# Nanobody swaps against an HpcH/HpaI aldolase/citrate lyase domain

The nanobody (VHH) covered a largely nonpolar patch on a bacterial HpcH/HpaI aldolase/citrate lyase domain-containing protein. This surface ran from a strand, through a loop and along a helical stretch, with a histidine and an aspartate on one side. All structures and binding effects described here were computed, and none was measured in a laboratory.

Target sequence: MELRPNRVKRKLAAGENAIVVSGLVHADAIDAFGPIGADGIWLEGEHGGVDAAELGNLTRACDIWGMTSVARINANDQGLIYRTLDRGAQGIVVPHVNNRSEVQNVIAGGKFPPIGKRGYFPSRQSYGVNDFYEQANNETLLVV

Starting nanobody: EVQLVESGGGLVQAGGSLRLSCVASGIDLGTEYMAWYRQPPGNERDWVATIFSDIAAYADSVKGRFTVSRDNAKNTLYLQMNSLEPEDTATYYCWDIQRYIWGQGTLVTVSS

Here is the predicted structure of the unmutated complex.
Amino acid sequence: MELRPNRVKRKLAAGENAIVVSGLVHADAIDAFGPIGADGIWLEGEHGGVDAAELGNLTRACDIWGMTSVARINANDQGLIYRTLDRGAQGIVVPHVNNRSEVQNVIAGGKFPPIGKRGYFPSRQSYGVNDFYEQANNETLLVV
Amino acid sequence: EVQLVESGGGLVQAGGSLRLSCVASGIDLGTEYMAWYRQPPGNERDWVATIFSDIAAYADSVKGRFTVSRDNAKNTLYLQMNSLEPEDTATYYCWDIQRYIWGQGTLVTVSS
């Protein structure tokens, strides 16, 4: 089984525009918006009401509708980065990244070896996926 | 305080038409993600339509019969319902998706 594609990342890599919608903080709000056909949902964890407890349900709703979940977190913290990804986010927006060392810290948290240092934790995304580390490294979007 | 107030419901014969209104206060409706839901008697709320900017999506059961629109000058969301069927009988609600705010609903009864 292959990892669910990151629609936003793939469109950007193809040189296309991607539409990412913000301001949705409930899974049933994402469901009501799903038929519109946006490319992704911005889950605001720095300035908005999205927290870790709700994240798993929000990313599930995005997955149901084939939309990329892009979670903005509130710190450049490797633990926060990989826990957010483990809850099903396909992209991470890390605030206040201003130099190479800080970029390297984001990569360390967001990518599996050999690219980064992300530790493995079984999550729904990995179930039945061949070569999960490689596929996740290819699909995970890191934004600074 | 944000409020949504639906109106325009009533009794109508099958094949008839109604236009529902949802008047918003405390927000600028033109910048909101809005939806219509309906709750048939004894059933759960069911999705009818979503509108974002000038883009709308509809449940299969209402496509071609229902049209969602808005008038930003009146801060009002509309649901035009044509070719009404008895199965359209429900309380209709507008919903501000971003703010998670529901109106109180307006009852539509379609007689055969």
């Amino acid at each position: 089984m292959e990892l669910r594609p990151n629609r936003v990342k793939r469109k950007l890599a193809a040189g296309e525009n991607a539409i990412v919608v913000s301001g949705l903080v409930h899974a049933d709000a994402i469901d009501a918006f799903g038929p519109i056909g946006a490319d992704g949902i911005w889950l605001e964890g720095e300035h908005g009401g999205v927290d870790a407890a709700e994240l798993g349900n929000l990313t599930r709703a995005c997955d149901i509708w084939g939309m990329t979940s892009v979670a903005r977190i509130n710190a450049n913290d490797q633990g926060l980065i990989y826990r957010t990804l483990d809850r099903g986010a396909q992209g991470i927006v890390v605030p206040h990244v201003n130099n190479r060392s800080e970029v390297q810290n984001v990569i360390a948290g967001g990518k599996f070896p050999p690219i980064g240092k992300r530790g493995y934790f079984p999550s729904r995304q990995s179930y039945g996926v061949n070569d999960f580390y490689e596929q996740a490294n290819n699909e995970t979007l890191l934004v600074v | 305080e944000v409020q949504l107030v639906e109106s325009g419901g009533g009794l109508v014969q099958a094949g008839g038409s109604l236009r529902l209104s949802c008047v918003a206060s405390g927000i600028d409706l033109g910048t909101e993600y809005m939806a219509w839901y309906r709750q048939p008697p004894g059933n759960e709320r069911d999705w009818v339509a979503t509108i974002f900017s000038d883009i709308a999506a509809y449940a299969d059961s209402v496509k071609g019969r229902f049209t969602v629109s808005r008038d930003n000058a009146k801060n009002t969301l509309y649901l035009q319902m044509n070719s009404l069927e008895p199965e359209d009988t429900a309380t209709y609600y507008c919903w501000d998706i971003q703010r998670y705010i529901w109106g109180q609903g307006t009852l539509v009864t379609v007689s055969s």

Numbering runs sequentially along each chain and follows no antibody scheme. Every swap was made in the binder, and each design was built on and compared with the running best, initially the starting nanobody.

## Y33W

Binder Y33, in CDR1, lay against target V21, L24 and F33 and hydrogen-bonded to the backbone of target S22. Swapping it for tryptophan was predicted to diminish binding sharply, and the swap was dropped. No reliable bound structure emerged. The larger double ring may have crowded this nonpolar cluster.

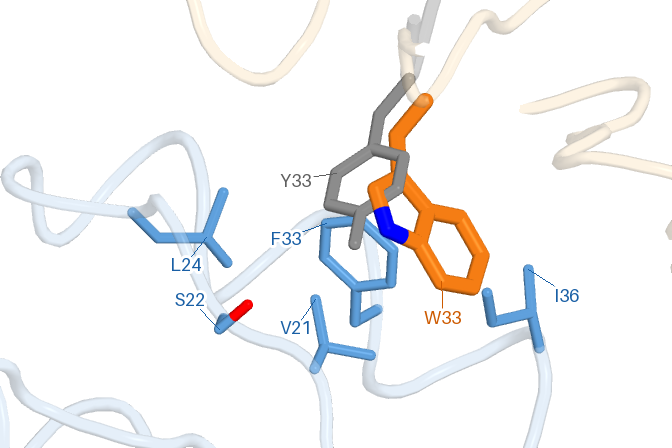
Y33W near target V21, S22, L24 and F33, with the old side chain in gray, the new one in orange and target residues in blue. Here and below, any dashes link polar atoms that lie close in one sampled model; some don't hold up in repeat predictions, and the text doesn't count them.

## T50S/Y100F

In CDR2, binder T50 hydrogen-bonded to the backbone of target A32 and touched I36. In CDR3, Y100 rested on target H26 and D28, with a hydrogen bond to D28. Computed binding went far down, so neither swap was kept. The binder's placement became uncertain. Losing either the threonine methyl or the tyrosine hydroxyl could have been responsible.

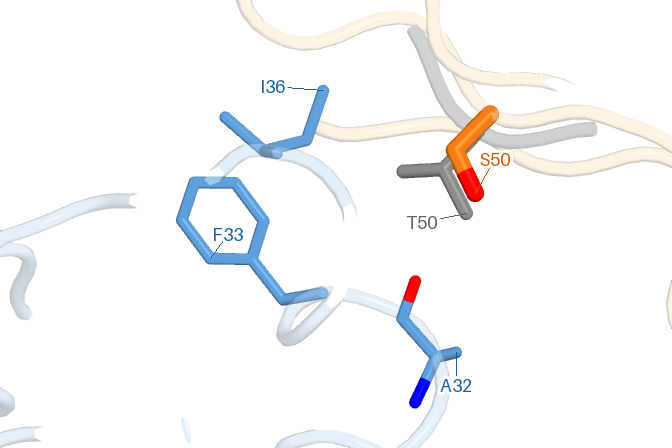
T50S overlaid on the earlier design's pose, with target A32, F33 and I36.

## A57V/Q98F

Binder A57, in CDR2, sat against target P35 and I36, while Q98, in CDR3, only grazed the target loop at S22, G23 and L24. This design was expected to be a much weaker binder and was set aside. Its contacts could not be assigned with confidence. Both swaps added bulk, and either might have pushed the surfaces apart.

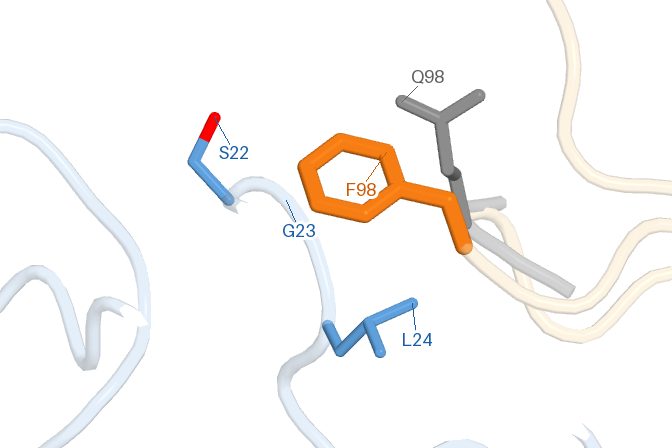
Q98F overlaid on the earlier design's pose, with target S22, G23 and L24.

## F52W

Binder F52, in CDR2, contacted target F33 and I36. Tryptophan here was predicted to boost binding, and the design became the running best. W52 kept its contact with target F33 and traded I36 for V21, while binder I97 gained contacts with target L24 and F33. The broader ring probably bridged the nonpolar surface between helix and strand more fully.

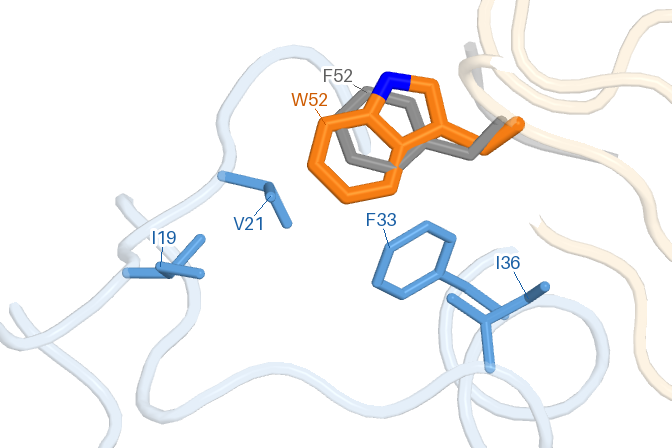
F52W with target I19, V21, F33 and I36.

## T50I/I97Y

Binder T50 supplied the hydrogen bond to the target A32 backbone and touched I36. I97, in CDR3, nestled among target L24, A29, A32 and F33. Together the swaps were expected to hurt badly, leaving F52W as the running best. No dependable complex was obtained. Isoleucine cannot make threonine's side-chain hydrogen bond, and tyrosine may have been too big for position 97, but the effects were not separated.

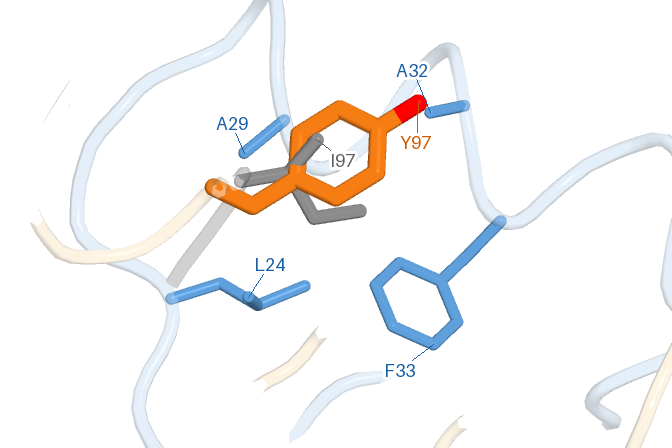
I97Y with target L24, A29, A32 and F33.

## Y33N/I97V

Binder Y33 covered target V21, L24 and F33 and bonded to the S22 backbone, while I97 met target L24, A29, A32 and F33. Computed binding fell steeply, and the pair was discarded. There was no trustworthy arrangement to inspect. Asparagine put a polar amide beside nonpolar residues and valine shortened the reach of position 97, so either swap could have contributed.

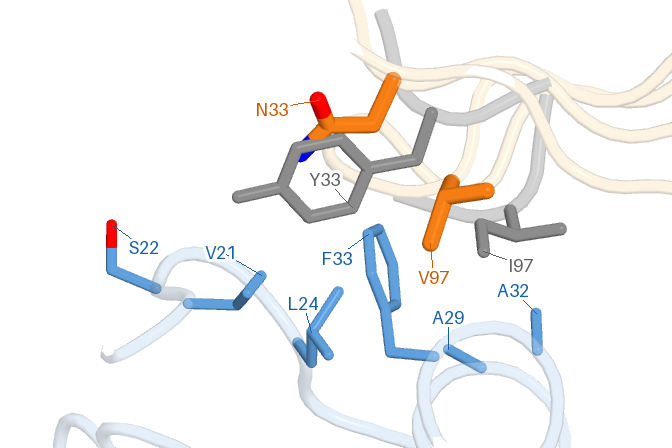
Y33N/I97V with target V21, S22, L24, A29, A32 and F33.

## Y33F/I97L

Besides its bond to the target S22 backbone, binder Y33 touched target V21, L24 and F33. Binder I97 shared those last two partners and also reached A29 and A32. The design was expected to be a stronger binder, and both swaps joined F52W in the running best.

Binder F33 and L97 retained their predecessors' nonpolar contacts. Position 33 lost its hydrogen bond, and binder Q98 settled against target G23. Leucine has the same size as isoleucine but branches farther from the backbone, which may have improved the fit. Neither swap could be credited alone, although the tyrosine hydroxyl appeared dispensable.

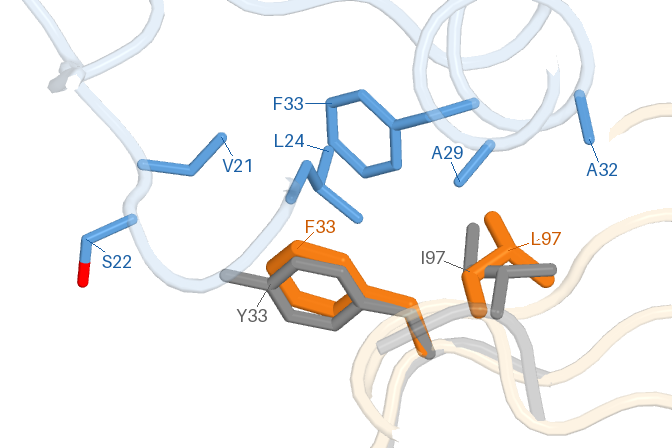
Y33F/I97L with target V21, S22, L24, A29, A32 and F33.

## T50S

Binder T50 bonded to the target A32 backbone and leaned on I36. Serine alone was predicted to diminish binding greatly, so threonine stayed. The model gave no convincing bound structure. Since serine retains a hydroxyl, the missing methyl probably mattered, whether by touching I36 or by orienting the hydrogen bond. This swap could also have accounted for the T50S/Y100F result.

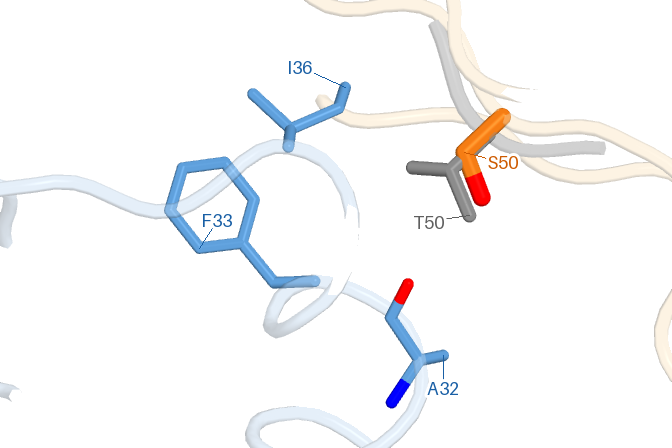
T50S overlaid on the earlier design's pose, with target A32, F33 and I36.

## L97F/Y100F

Binder L97 sat among target L24, A29, A32 and F33, and Y100 lay on target H26 and D28, hydrogen-bonding to the latter. The two phenylalanines were expected to hurt severely and were not carried forward. The interface could not be modelled reliably. A rigid ring at 97 may have fitted poorly, and F100 had no hydroxyl to offer the aspartate, but their shares remained unknown.

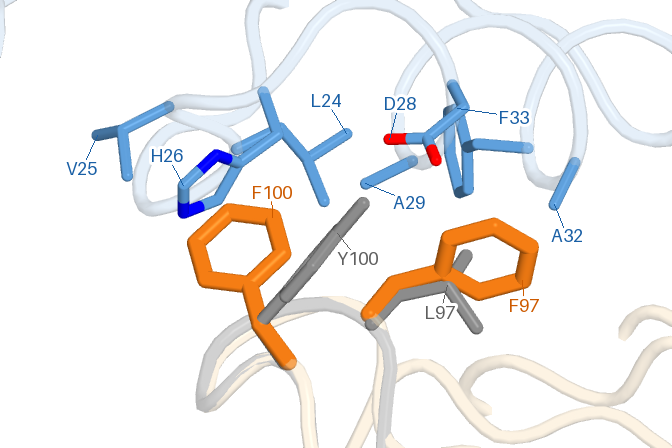
L97F/Y100F overlaid on the earlier design's pose, with target L24, H26, D28, A29, A32 and F33.

## A57I

The methyl of binder A57 touched target P35 and I36. With isoleucine in its place, computed binding went down by a wide margin, and alanine was retained. No clear binding arrangement was found. The helix probably came too close to leave room for a branched side chain, which would also fit the A57V/Q98F result.

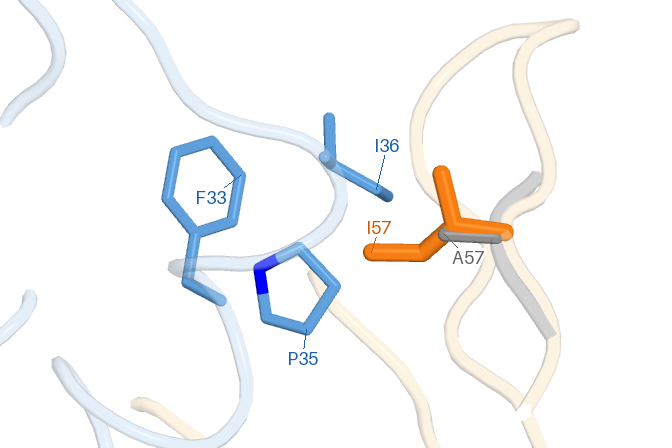
A57I overlaid on the earlier design's pose, with target F33, P35 and I36.

## I51V/L97F

Binder I51, in CDR2, only brushed target I36, whereas L97 contacted target L24, A29, A32 and F33. A much weaker binder was predicted, and the running best stood. The new contacts were uncertain. Phenylalanine at 97 was the likelier cause, given that position's closer involvement with the target, though it was not tested alone.

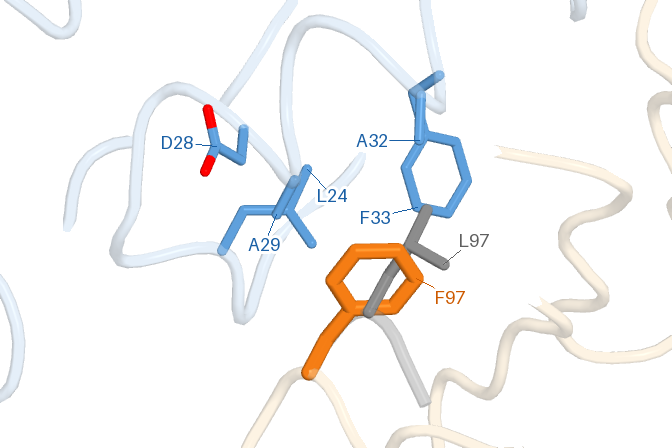
L97F with target L24, D28, A29, A32 and F33.

## L97V

Binder L97 spanned the space between target L24 on the loop and A29, A32 and F33 on the helix. Valine was predicted to diminish binding heavily and was not adopted. It yielded no credible complex. Being one carbon smaller than leucine or isoleucine, it probably left this space underfilled. The same shortfall could have explained Y33N/I97V without any harm from asparagine.

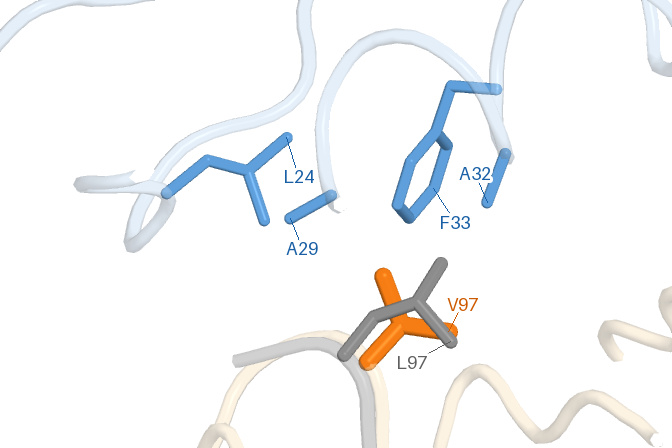
L97V with target L24, A29, A32 and F33.

## I51F/L97H

Binder I51 made glancing contact with target I36, and L97 lay against target L24, A29, A32 and F33. Computed binding dropped sharply, so both original residues remained. The binder could not be placed with confidence. A polar histidine ring seemed ill suited to the nonpolar neighbors of position 97, although phenylalanine at 51 might also have disturbed CDR2.

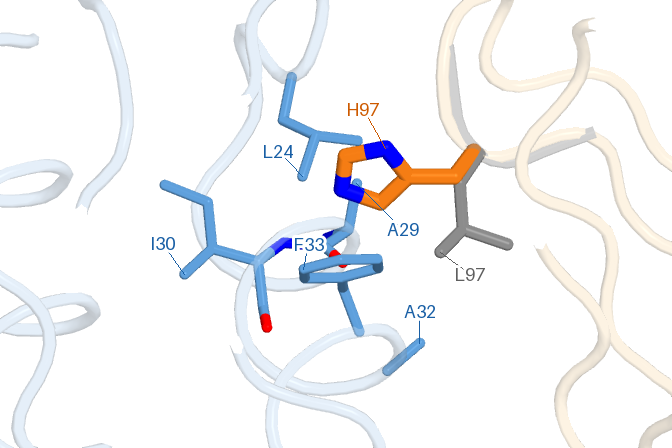
L97H overlaid on the earlier design's pose, with target L24, A29, A32 and F33.

## T50S/L97V

Binder T50 met target I36 and the A32 backbone, while L97 met target L24, A29, A32 and F33. Trimming both was expected to give a far weaker binder, and the design was abandoned. Again no reliable structure resulted. Each swap had been predicted to hurt alone, and there was no sign that one compensated for the other.

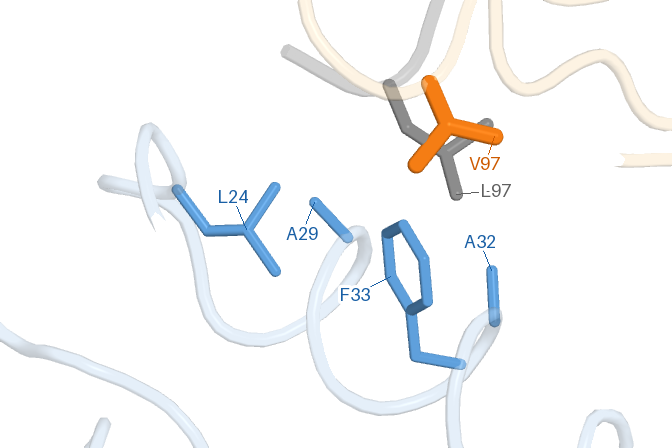
L97V with target L24, A29, A32 and F33.

## F33A/I55L

Binder F33 lay across target V21, L24 and F33, and binder I55, in CDR2, touched target I36. Computed binding went up, and this design took over as the running best.

Binder A33 kept only the contact with target F33, while L55 stayed on I36. Elsewhere, binder W52 reached target I19, and Q98 gained a contact with target L24 and a hydrogen bond to the S22 backbone. Removing the ring may have let these neighbors settle closer and take over its role, although a contribution from I55L could not be excluded.

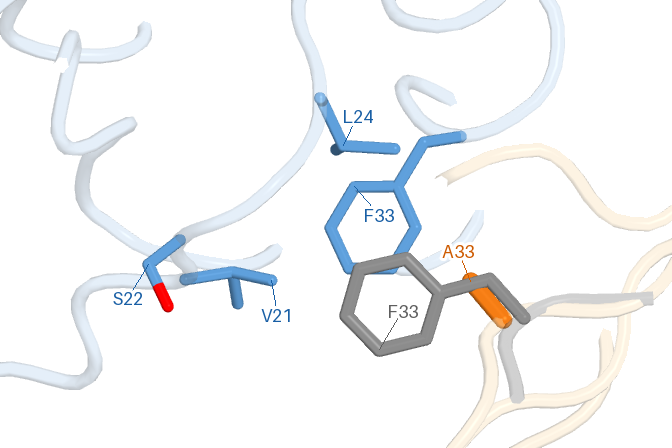
F33A with target V21, S22, L24 and F33.

## S53G

Binder S53, in CDR2, had no persistent contact with the target. Glycine left computed binding essentially unchanged, and the running best kept its serine. G53 made no lasting contact either, so the position probably lay outside the working interface.

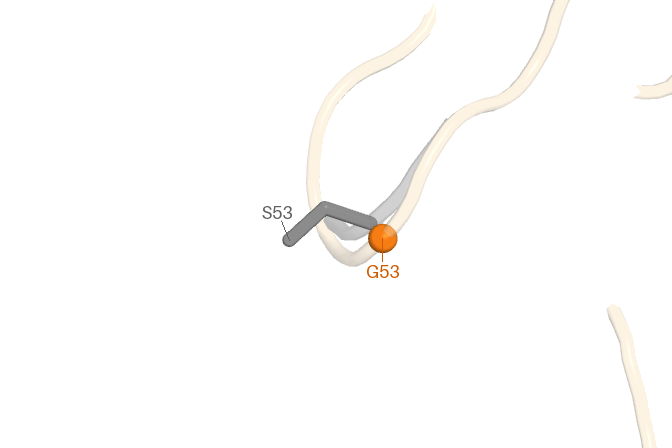
S53G, with no target residue close enough to be drawn.

## I51N

Binder I51 just skimmed target I36. Asparagine was expected neither to help nor to hurt appreciably, and it was not carried forward. N51 had no consistent target contact, suggesting that the light touch on I36 contributed little. This tolerance pointed further toward position 97 as the cause of the I51V/L97F and I51F/L97H results, without proving it.

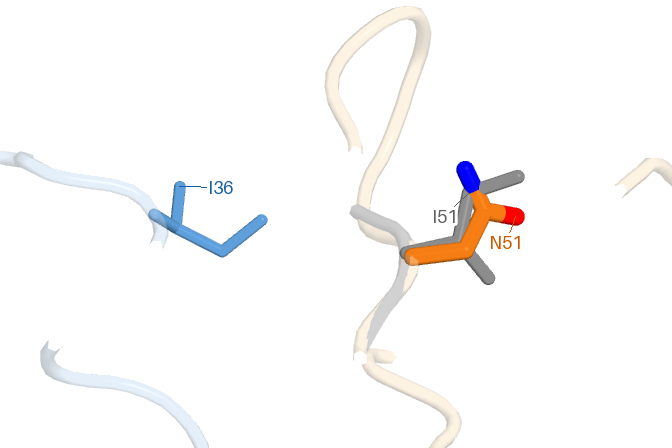
I51N with target I36.

## The resulting nanobody

The best design overall came from the F33A/I55L step and carried Y33A/F52W/I55L/I97L relative to the start. It was predicted to be a much stronger binder than the starting nanobody, and its interface was modelled with confidence.

Final sequence: EVQLVESGGGLVQAGGSLRLSCVASGIDLGTEAMAWYRQPPGNERDWVATIWSDLAAYADSVKGRFTVSRDNAKNTLYLQMNSLEPEDTATYYCWDLQRYIWGQGTLVTVSS

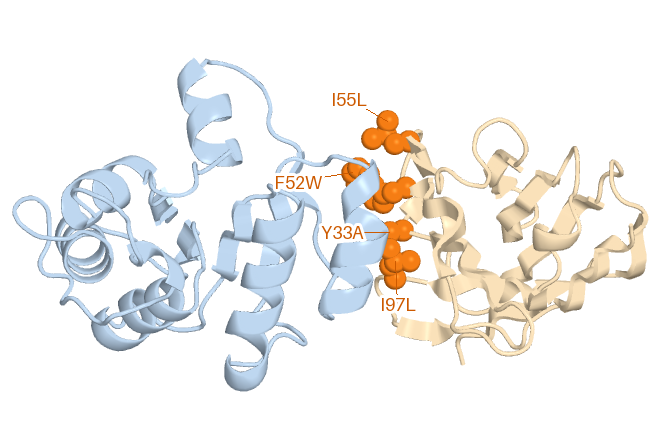
The whole final complex, with the target in pale blue, the binder in pale orange and side chains that differ from the start as orange spheres.

## What this target wants from a binder

The predictions favored closely fitted nonpolar side chains, supported by hydrogen bonds. Binder W52 provided a broad ring over target I19, V21 and F33. Position 97, against target A29, A32 and F33, suited leucine or isoleucine. Valine there was predicted to hurt, as was every design with a ring at 97, although those all included a second swap.

Along the helix, the predictions favored threonine at binder 50, for its bond to the target A32 backbone and its contact with I36, and a small alanine at 57, facing P35 and I36. Serine at 50 and isoleucine at 57 were swaps to avoid. Leucine or isoleucine at 55 covered target I36.

Binder position 33 accommodated tyrosine, phenylalanine or alanine in the designs that carried them, while tryptophan was disfavored. With A33 and L55 present, binder Q98 lay along target G23 and L24 and bonded to the S22 backbone. Binder Y100 bonded to target D28 and appeared worth keeping, though neither it nor Q98 was swapped alone.

The modelled interface also relied on binder Y37 against target A32, W47 against P35, and W95 against D28, A29 and A32, none of which was varied. The single swaps at binder 51 and 53 made little predicted difference.